Client: A glutamate beside a patch of hydrophobic strand residues marks the site on my target, a lipocalin-like domain-containing protein.

The target is: MKKLLLLLTISLTMSCNDSKYAEAIVGEWECVSWIDTASSKEKCNNNAYFSFKKDMTYTSKVGAQETNGIYKIVDGVLYSTPKDKLEIAVEINTLNADTLSFTMSRSGNEEILTLIKKK

My starting nanobody is: EVQLVESGGGLVQAGGSLRLSCAASGSVSDIVIMGWYRQAPGKQRVVVASITSSGNTFYSNSVKGRFTISRDNAKNTVYLQMNSLKPEDTAVYYCWLIDRKRTKYWGQGTQVTVSS

In silico complex, binder last:
């Protein structure tokens, strides 16, 4: 009785935004802008592609570099764990049916990536 | 088939302000992102600011806090309000957009000159 009630309360406290984000991110995404805020360089020359699956796995291709791993979304943060590497957290700026934008920090430098969903 | 029409450039003294505008005309079906690049004499063209169709903004560190980008989706127009201008802001400013088909369009550029 107490364990069942605890499970129900945990389920009721889950964020609606996390569920919407988890549904919306599933699919294939192509880069349209990737800007380094310090250098002001554009790095997105159709060389970045991301695929997020319902089973919480992802793949990405950036130039010739292919990566795969697992992901989760918690409180508007995308957590990705590349195979055999440490977890990376990125802040989601926008995630809807056709646009994904997030901010990454690399060596103390912010980068902003904007992607559109491939149909 | 898409044309970008820029306006608002010119000569201004340091500390002054300018407002750039750029209107997209022609067969632009879905704009994903619009923005501004600049190219200073002897340097490469770099991003200044951009804005997505959903209103998310980006600013390079050199202009953050001084420049404001905005857009009017109904008019397919992007604006750059440039305040507290410095001689280092002297450049040709290029309007730019990417549509849903990932096609990139550029304006012809407008000169901004900031004198000391």
């Amino acid at each position: 009785m107490k364990k069942l009630l605890l499970l129900l309360t945990i389920s009721l406290t889950m964020s609606c935004n996390d569920s919407k984000y988890a549904e919306a991110i599933v699919g294939e995404w192509e880069c349209v802008s990737w800007i380094d805020t310090a250098s002001s360089k554009e790095k997105c020359n159709n060389n970045a592609y991301f695929s997020f699956k319902k089973d919480m796995t992802y793949t990405s291709k950036v130039g010739a570099q292919e990566t795969n791993g697992i992901y989760k979304i918690v409180d508007g943060v995308l957590y990705s764990t590349p195979k055999d590497k440490l977890e990376i957290a990125v802040e989601i700026n926008t995630l809807n049916a056709d646009t994904l934008s997030f901010t990454m920090s690399r060596s103390g430098n912010e980068e902003i990536l904007t992607l559109i969903k491939k149909k | 088939e898409v044309q970008l029409v820029e306006s608002g450039g010119g000569l201004v003294q340091a500390g002054g302000s300018l407002r750039l505008s750029c209107a997209a005309s022609g067969s632009v079906s879905d704009i994903v992102i619009m923005g501004w690049y600049r190219q200073a004499p002897g340097k490469q063209r770099v991003v200044v600011a951009s804005i997505t169709s959903s209103g998310n903004t980006f600013y390079s560190n050199s202009v953050k806090g001084r420049f404001t980008i905005s857009r009017d989706n109904a008019k397919n127009t992007v604006y750059l309000q440039m305040n507290s201008l410095k001689p280092e802001d002297t450049a040709v400013y290029y309007c730019w957009l990417i549509d849903r088909k990932r096609t990139k369009y550029w304006g012809q550029g407008t000169q901004v000159t900031v004198s000391s």

Consultant: All structures and outcomes here are computed rather than measured, so real binding may differ. Numbering runs sequentially along each chain, without an antibody scheme.

That glutamate, target Glu30, forms a salt bridge with Arg102 in the binder's CDR3 loop. Binder Val32 rests against target Ile116, while the framework makes backbone hydrogen bonds to target Thr37 and Ser40.

Client: Is weaker binding predicted for the first trial, T52S, F58K and R102K?

Consultant: Yes, far weaker binding is predicted. Originally, binder Phe58 covers target Ile35, Thr37 and Ile112, and binder Thr52 grazes target Thr114. Lysine may suit Phe58's patch poorly, but the variant has no reliable pose, and no single mutation can be blamed. The start remains the running best.

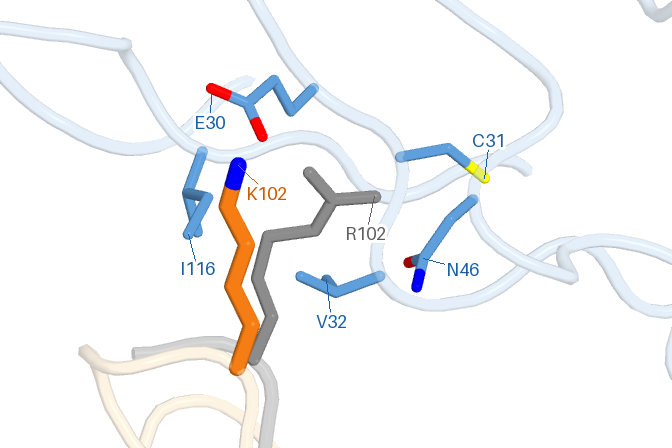
R102K laid onto the earlier pose near target Glu30 and Ile116, with the old side chain gray, the new one orange and target residues blue. Only one of the repeated predictions is pictured each time, with dashes for its possible hydrogen bonds; a bond that most other predictions lack is treated as absent in the text.

Client: How do S54D, F58S and K104R alter recognition of the target?

Consultant: Predicted recognition improves. In CDR2, Asp54 hydrogen-bonds to target Thr94, which serine only brushed, while Ser58 keeps just target Ile112 from phenylalanine's contacts. In CDR3, Arg104 bonds to the backbone of target Val32, where lysine had no steady partner. The three share the credit and are carried forward.

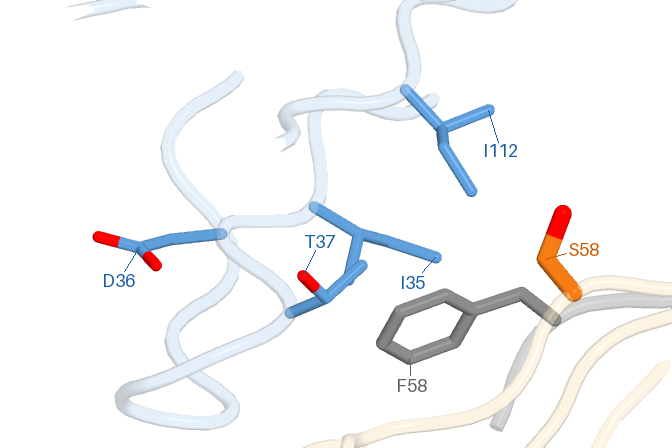
F58S beside target Ile35, Thr37 and Ile112.

Client: How does S58R fare against this running best?

Consultant: It is predicted to fare worse. The arginine adds hydrogen bonds to target Asn93 and Thr103, but the pose shifts, separating binder Ile33 from target Thr114 and binder Tyr37 from target Glu42. Accommodating a long side chain may cost more than its bonds repay. Ser58 stays.

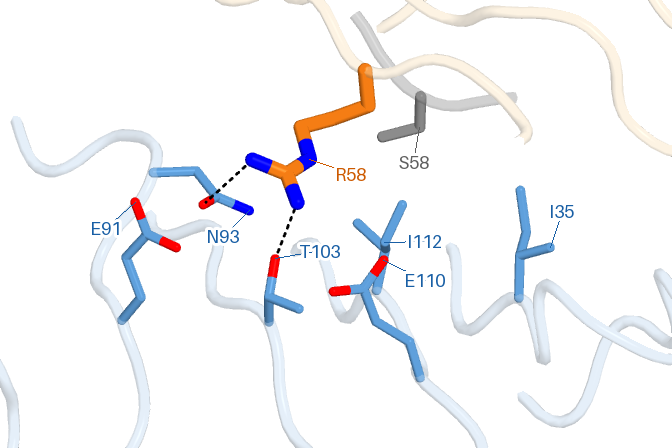
S58R near target Asn93, Thr103 and Ile112.

Client: How would you characterise the impact of S58F, I98D and R100K on the bound state?

Consultant: It is destabilised in the prediction, so none is kept. Binder Phe58 regains target Thr37, and binder Lys100 preserves the salt bridge to target Asp98. Binder position 98 trades hydrophobic contact with target Val32 for a hydrogen bond to target Ser33, and the pose moves. Charge beside that hydrophobic patch may be costly, though this trial does not isolate it.

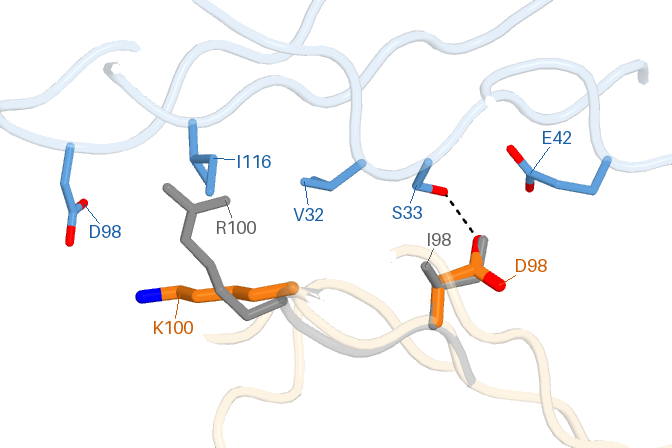
R100K and I98D near target Val32, Ser33 and Asp98, with the old binder laid onto the new pose.

Client: Is the variant with S50G, I98V and R104W expected to bind less well than the running best?

Consultant: Yes, weaker binding is predicted. Binder Gly50 loses a faint touch on target Ile35, and binder Val98 still meets target Val32. Binder Trp104 lies against target Glu42 but gives up arginine's backbone hydrogen bond, which may contribute. All three are dropped.

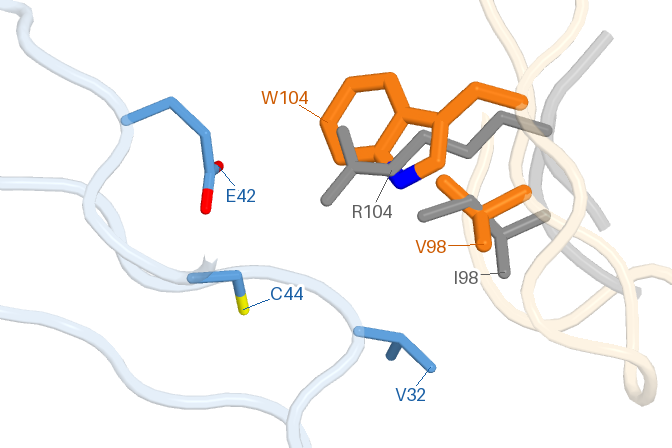
R104W and I98V beside target Val32 and Glu42.

Client: What do I33A, Y59D and R102Y do to recognition?

Consultant: It is predicted to worsen sharply, with no dependable pose. In the running best, Ile33 contacts target Thr114, Tyr59 skims target Thr37, and Arg102 pairs with target Glu30. Losing both hydrophobic bulk and a charge pair could explain the result. Nothing is kept.

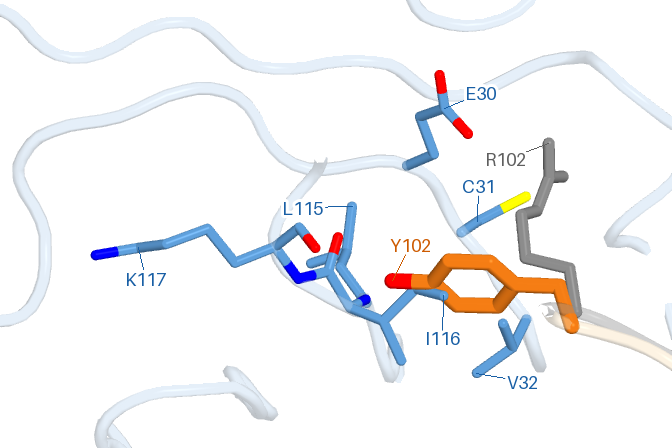
R102Y laid onto the earlier pose near target Glu30, Cys31 and Ile116.

Client: Briefly, how does the variant with D54S, S58K and R100A fare?

Consultant: Far worse, by prediction, and it is set aside. It replaces the binder residues that hydrogen-bond to target Thr94, touch target Ile112 and pair with target Asp98. The variant cannot be placed with confidence, so its contacts offer no explanation.

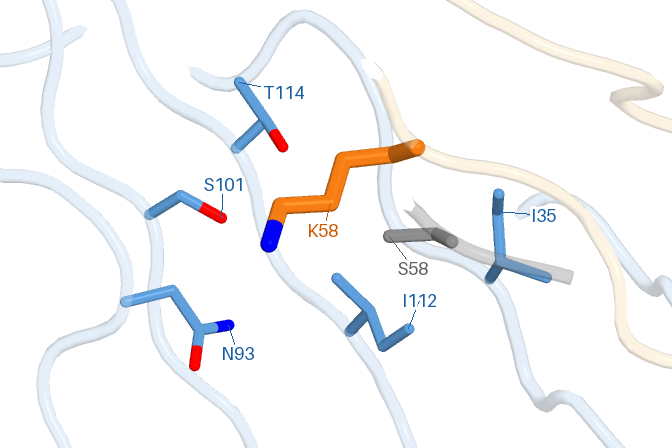
S58K near target Ile35, Asn93 and Ile112.

Client: What impact does R102N have on the bound state?

Consultant: Its computed stability is essentially unaltered. Binder Asn102 replaces the salt bridge to target Glu30 with a hydrogen bond and lies against target Val32 and Ile116. This suggests that a neutral polar partner can satisfy the glutamate. With no clear gain, Arg102 stays.

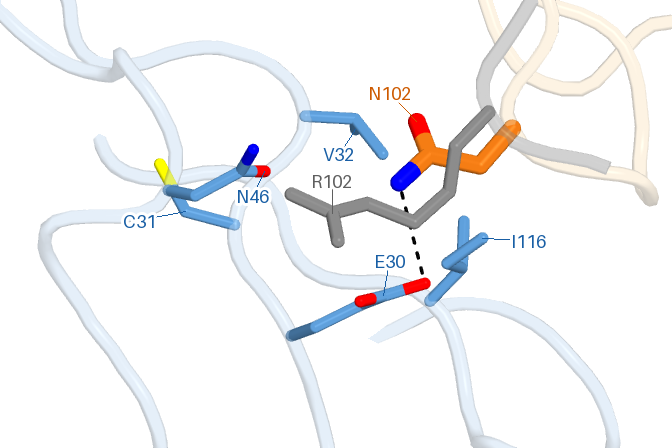
R102N beside target Glu30, Val32 and Ile116.

Client: Is weaker binding expected with D54E?

Consultant: No, better binding is predicted. One carbon longer, binder Glu54 still touches target Thr94 but moves its hydrogen bond to target Asn96. Binder Lys64 gains a salt bridge to target Glu110, and binder Arg100 bonds to target Thr99 and the Asp98 backbone, although some other contacts lapse. The extra reach may let the binder settle more favorably. Glu54 joins the running best.

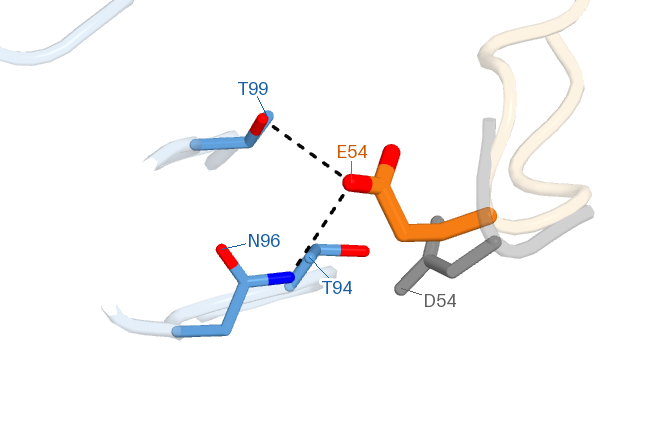
D54E near target Thr94, Asn96 and Thr99.

Client: How does N56V alter recognition?

Consultant: Recognition is predicted to improve, and Val56 is carried forward. This CDR2 position loses its hydrogen bond to target Thr94 and keeps its contact with target Asn93. The contacts alone do not explain the gain; valine may simply be cheaper to withdraw from water.

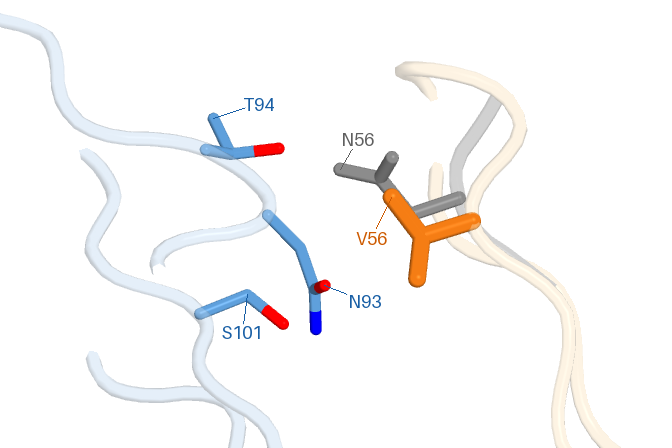
N56V beside target Asn93 and Thr94.

Client: How does S58L fare?

Consultant: It fares worse in the prediction. Leucine reaches target Ile35 as well as Ile112, while binder Val47 loses target Glu42. Extra hydrophobic contact here apparently does not pay, perhaps because the bulk disturbs the framework's fit. Serine remains.

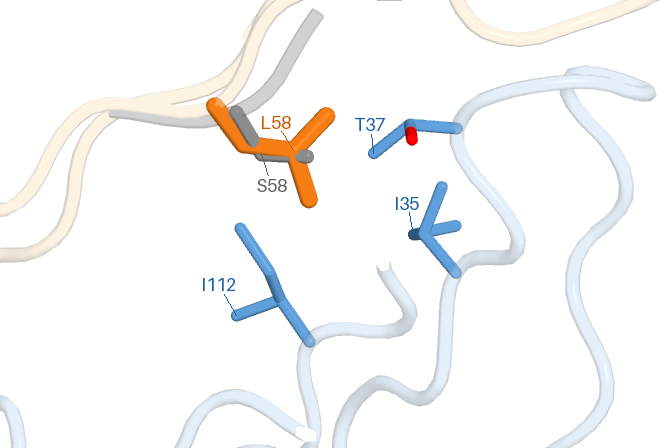
S58L beside target Ile35, Thr37 and Ile112.

Client: How do S50T, Y59K and R102K affect the bound state?

Consultant: It is modelled as about equally stable. Binder positions 50 and 59 still only graze target Ile35 and Thr37, and binder Lys102 retains the salt bridge to target Glu30. Lysine thus seems acceptable there, making it a less likely culprit in the first trial. The running best is unchanged.

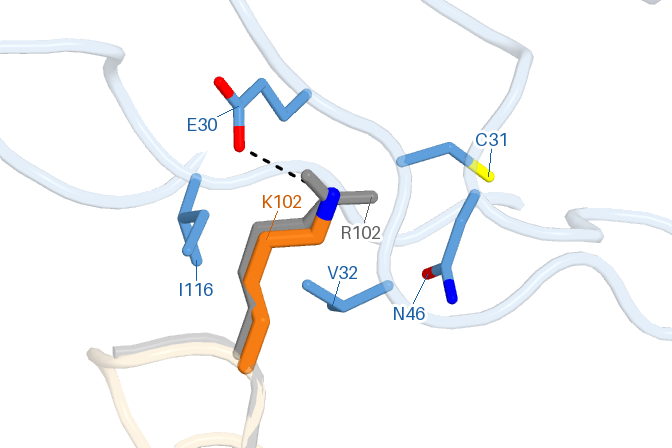
R102K near target Glu30, Val32 and Ile116.

Client: Would you expect R102G to bind less well?

Consultant: Yes, much weaker binding is expected. Without a side chain, binder position 102 loses target Glu30 and scarcely reaches target Val32 and Ile116. Bonds gained elsewhere apparently cannot compensate, so arginine stays.

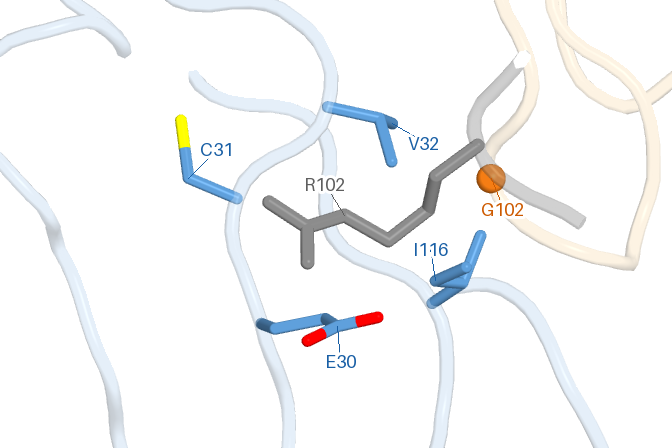
R102G beside target Glu30, Val32 and Ile116.

Client: How does V32G, in the binder's CDR1, change recognition?

Consultant: Predicted recognition worsens greatly, and no trustworthy pose emerges. The binder's valine rests on target Ile116, so this small hydrophobic contact may be an anchor, although glycine could also loosen the loop. Valine is retained.

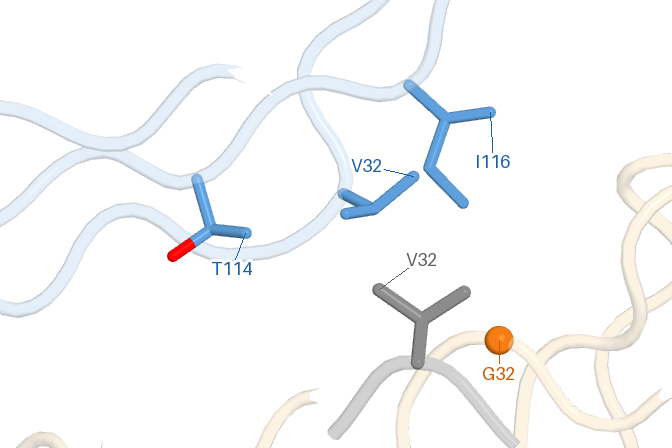
Binder V32G near target Val32, Thr114 and Ile116.

Client: How does R102M fare against the running best?

Consultant: It is predicted to fare far worse and is dropped. Methionine touches target Glu30, Val32 and Ile116, as arginine does, but forms no salt bridge, and binder Arg100 also loses its hydrogen bonds. Since asparagine is tolerated, I infer that covering the glutamate without offering a hydrogen bond is costly.

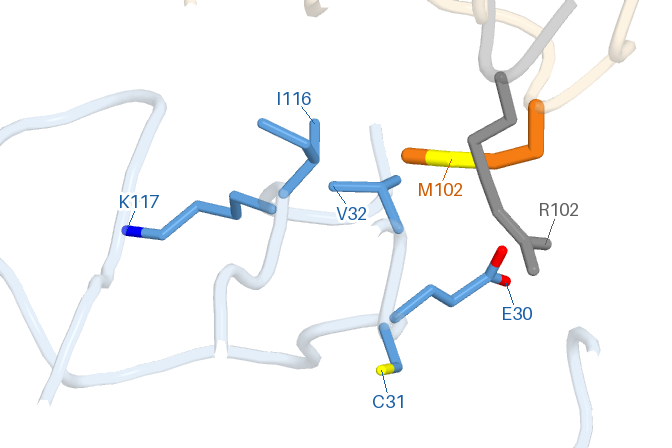
R102M near target Glu30, Val32 and Ile116.

Client: How would you characterise the bound state with S58G, D99L and R102T?

Consultant: It is computed to be destabilised. Binder Gly58 nearly loses target Ile112, and binder position 99 has no steady contact before or after. Binder Thr102 is polar but seems too short to engage target Glu30. Either lost contact could matter, and none of the mutations is kept.

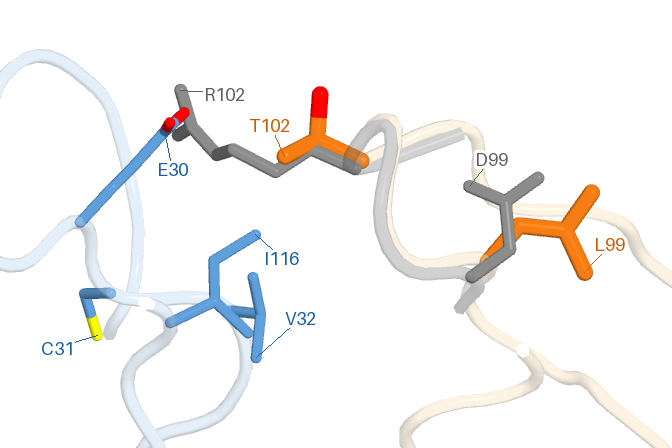
R102T and D99L with target Glu30, Val32 and Ile116.

Client: Is weaker binding predicted for S58R, now that binder Glu54 and Val56 are present?

Consultant: Yes, far weaker binding is predicted. Arginine keeps target Ile112, adds target Ile35 and hydrogen-bonds to target Ser101, so the contacts do not explain the drop. Burying a bulky, charged group between isoleucines may be the cost. Ser58 stays.

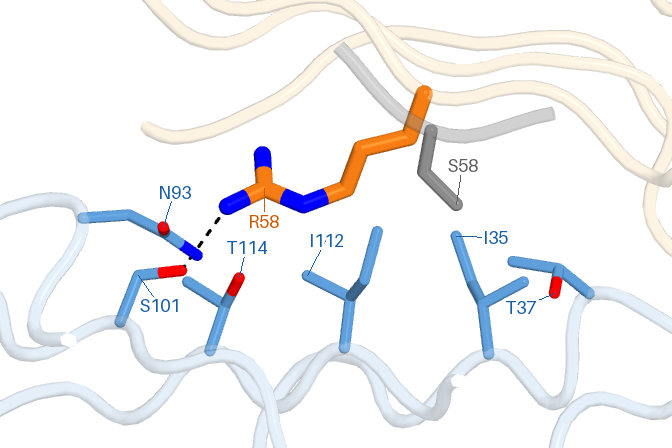
S58R beside target Ile35, Ser101 and Ile112.

Client: Which design is best overall?

Consultant: The one carrying S54E, N56V, F58S and K104R. It is predicted to bind far better than the start, with moderate confidence in the modelled interface.

Its sequence is: EVQLVESGGGLVQAGGSLRLSCAASGSVSDIVIMGWYRQAPGKQRVVVASITSEGVTSYSNSVKGRFTISRDNAKNTVYLQMNSLKPEDTAVYYCWLIDRKRTRYWGQGTQVTVSS

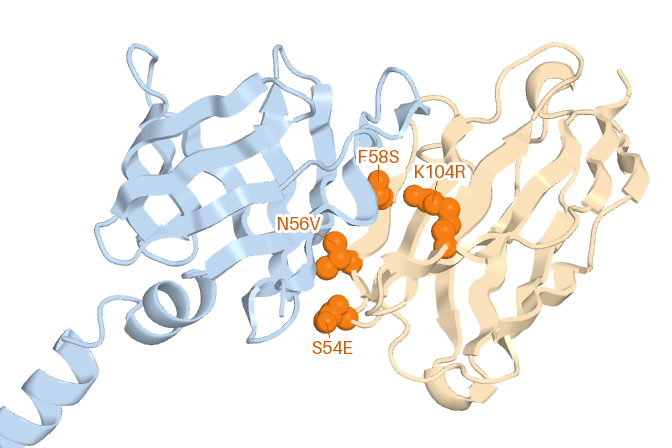
The final complex, with the target pale blue, the binder pale orange and side chains that differ from the start as orange spheres.

Client: What does this target want from a binder?

Consultant: The predictions favor hydrophobic side chains against its strands: binder Val32 on target Ile116, binder Ile98 on target Val32, and binder Val47 on target Ile35, alongside the framework's backbone bonds to target Thr37 and Ser40. Of these, only binder Val32 is tested alone.

At binder position 102, they favor a side chain that can reach and bond to target Glu30: arginine, asparagine or apparently lysine. In CDR2, they favor glutamate at 54 near target Thr94, valine at 56 against target Asn93, and a small serine at 58 beside target Ile112. The binder's arginines at 100 and 104 are supported only by combined mutations.

They disfavor leucine or arginine at binder position 58, glycine at 32, and glycine or methionine at 102. Added contacts alone are a poor guide to better predicted binding here.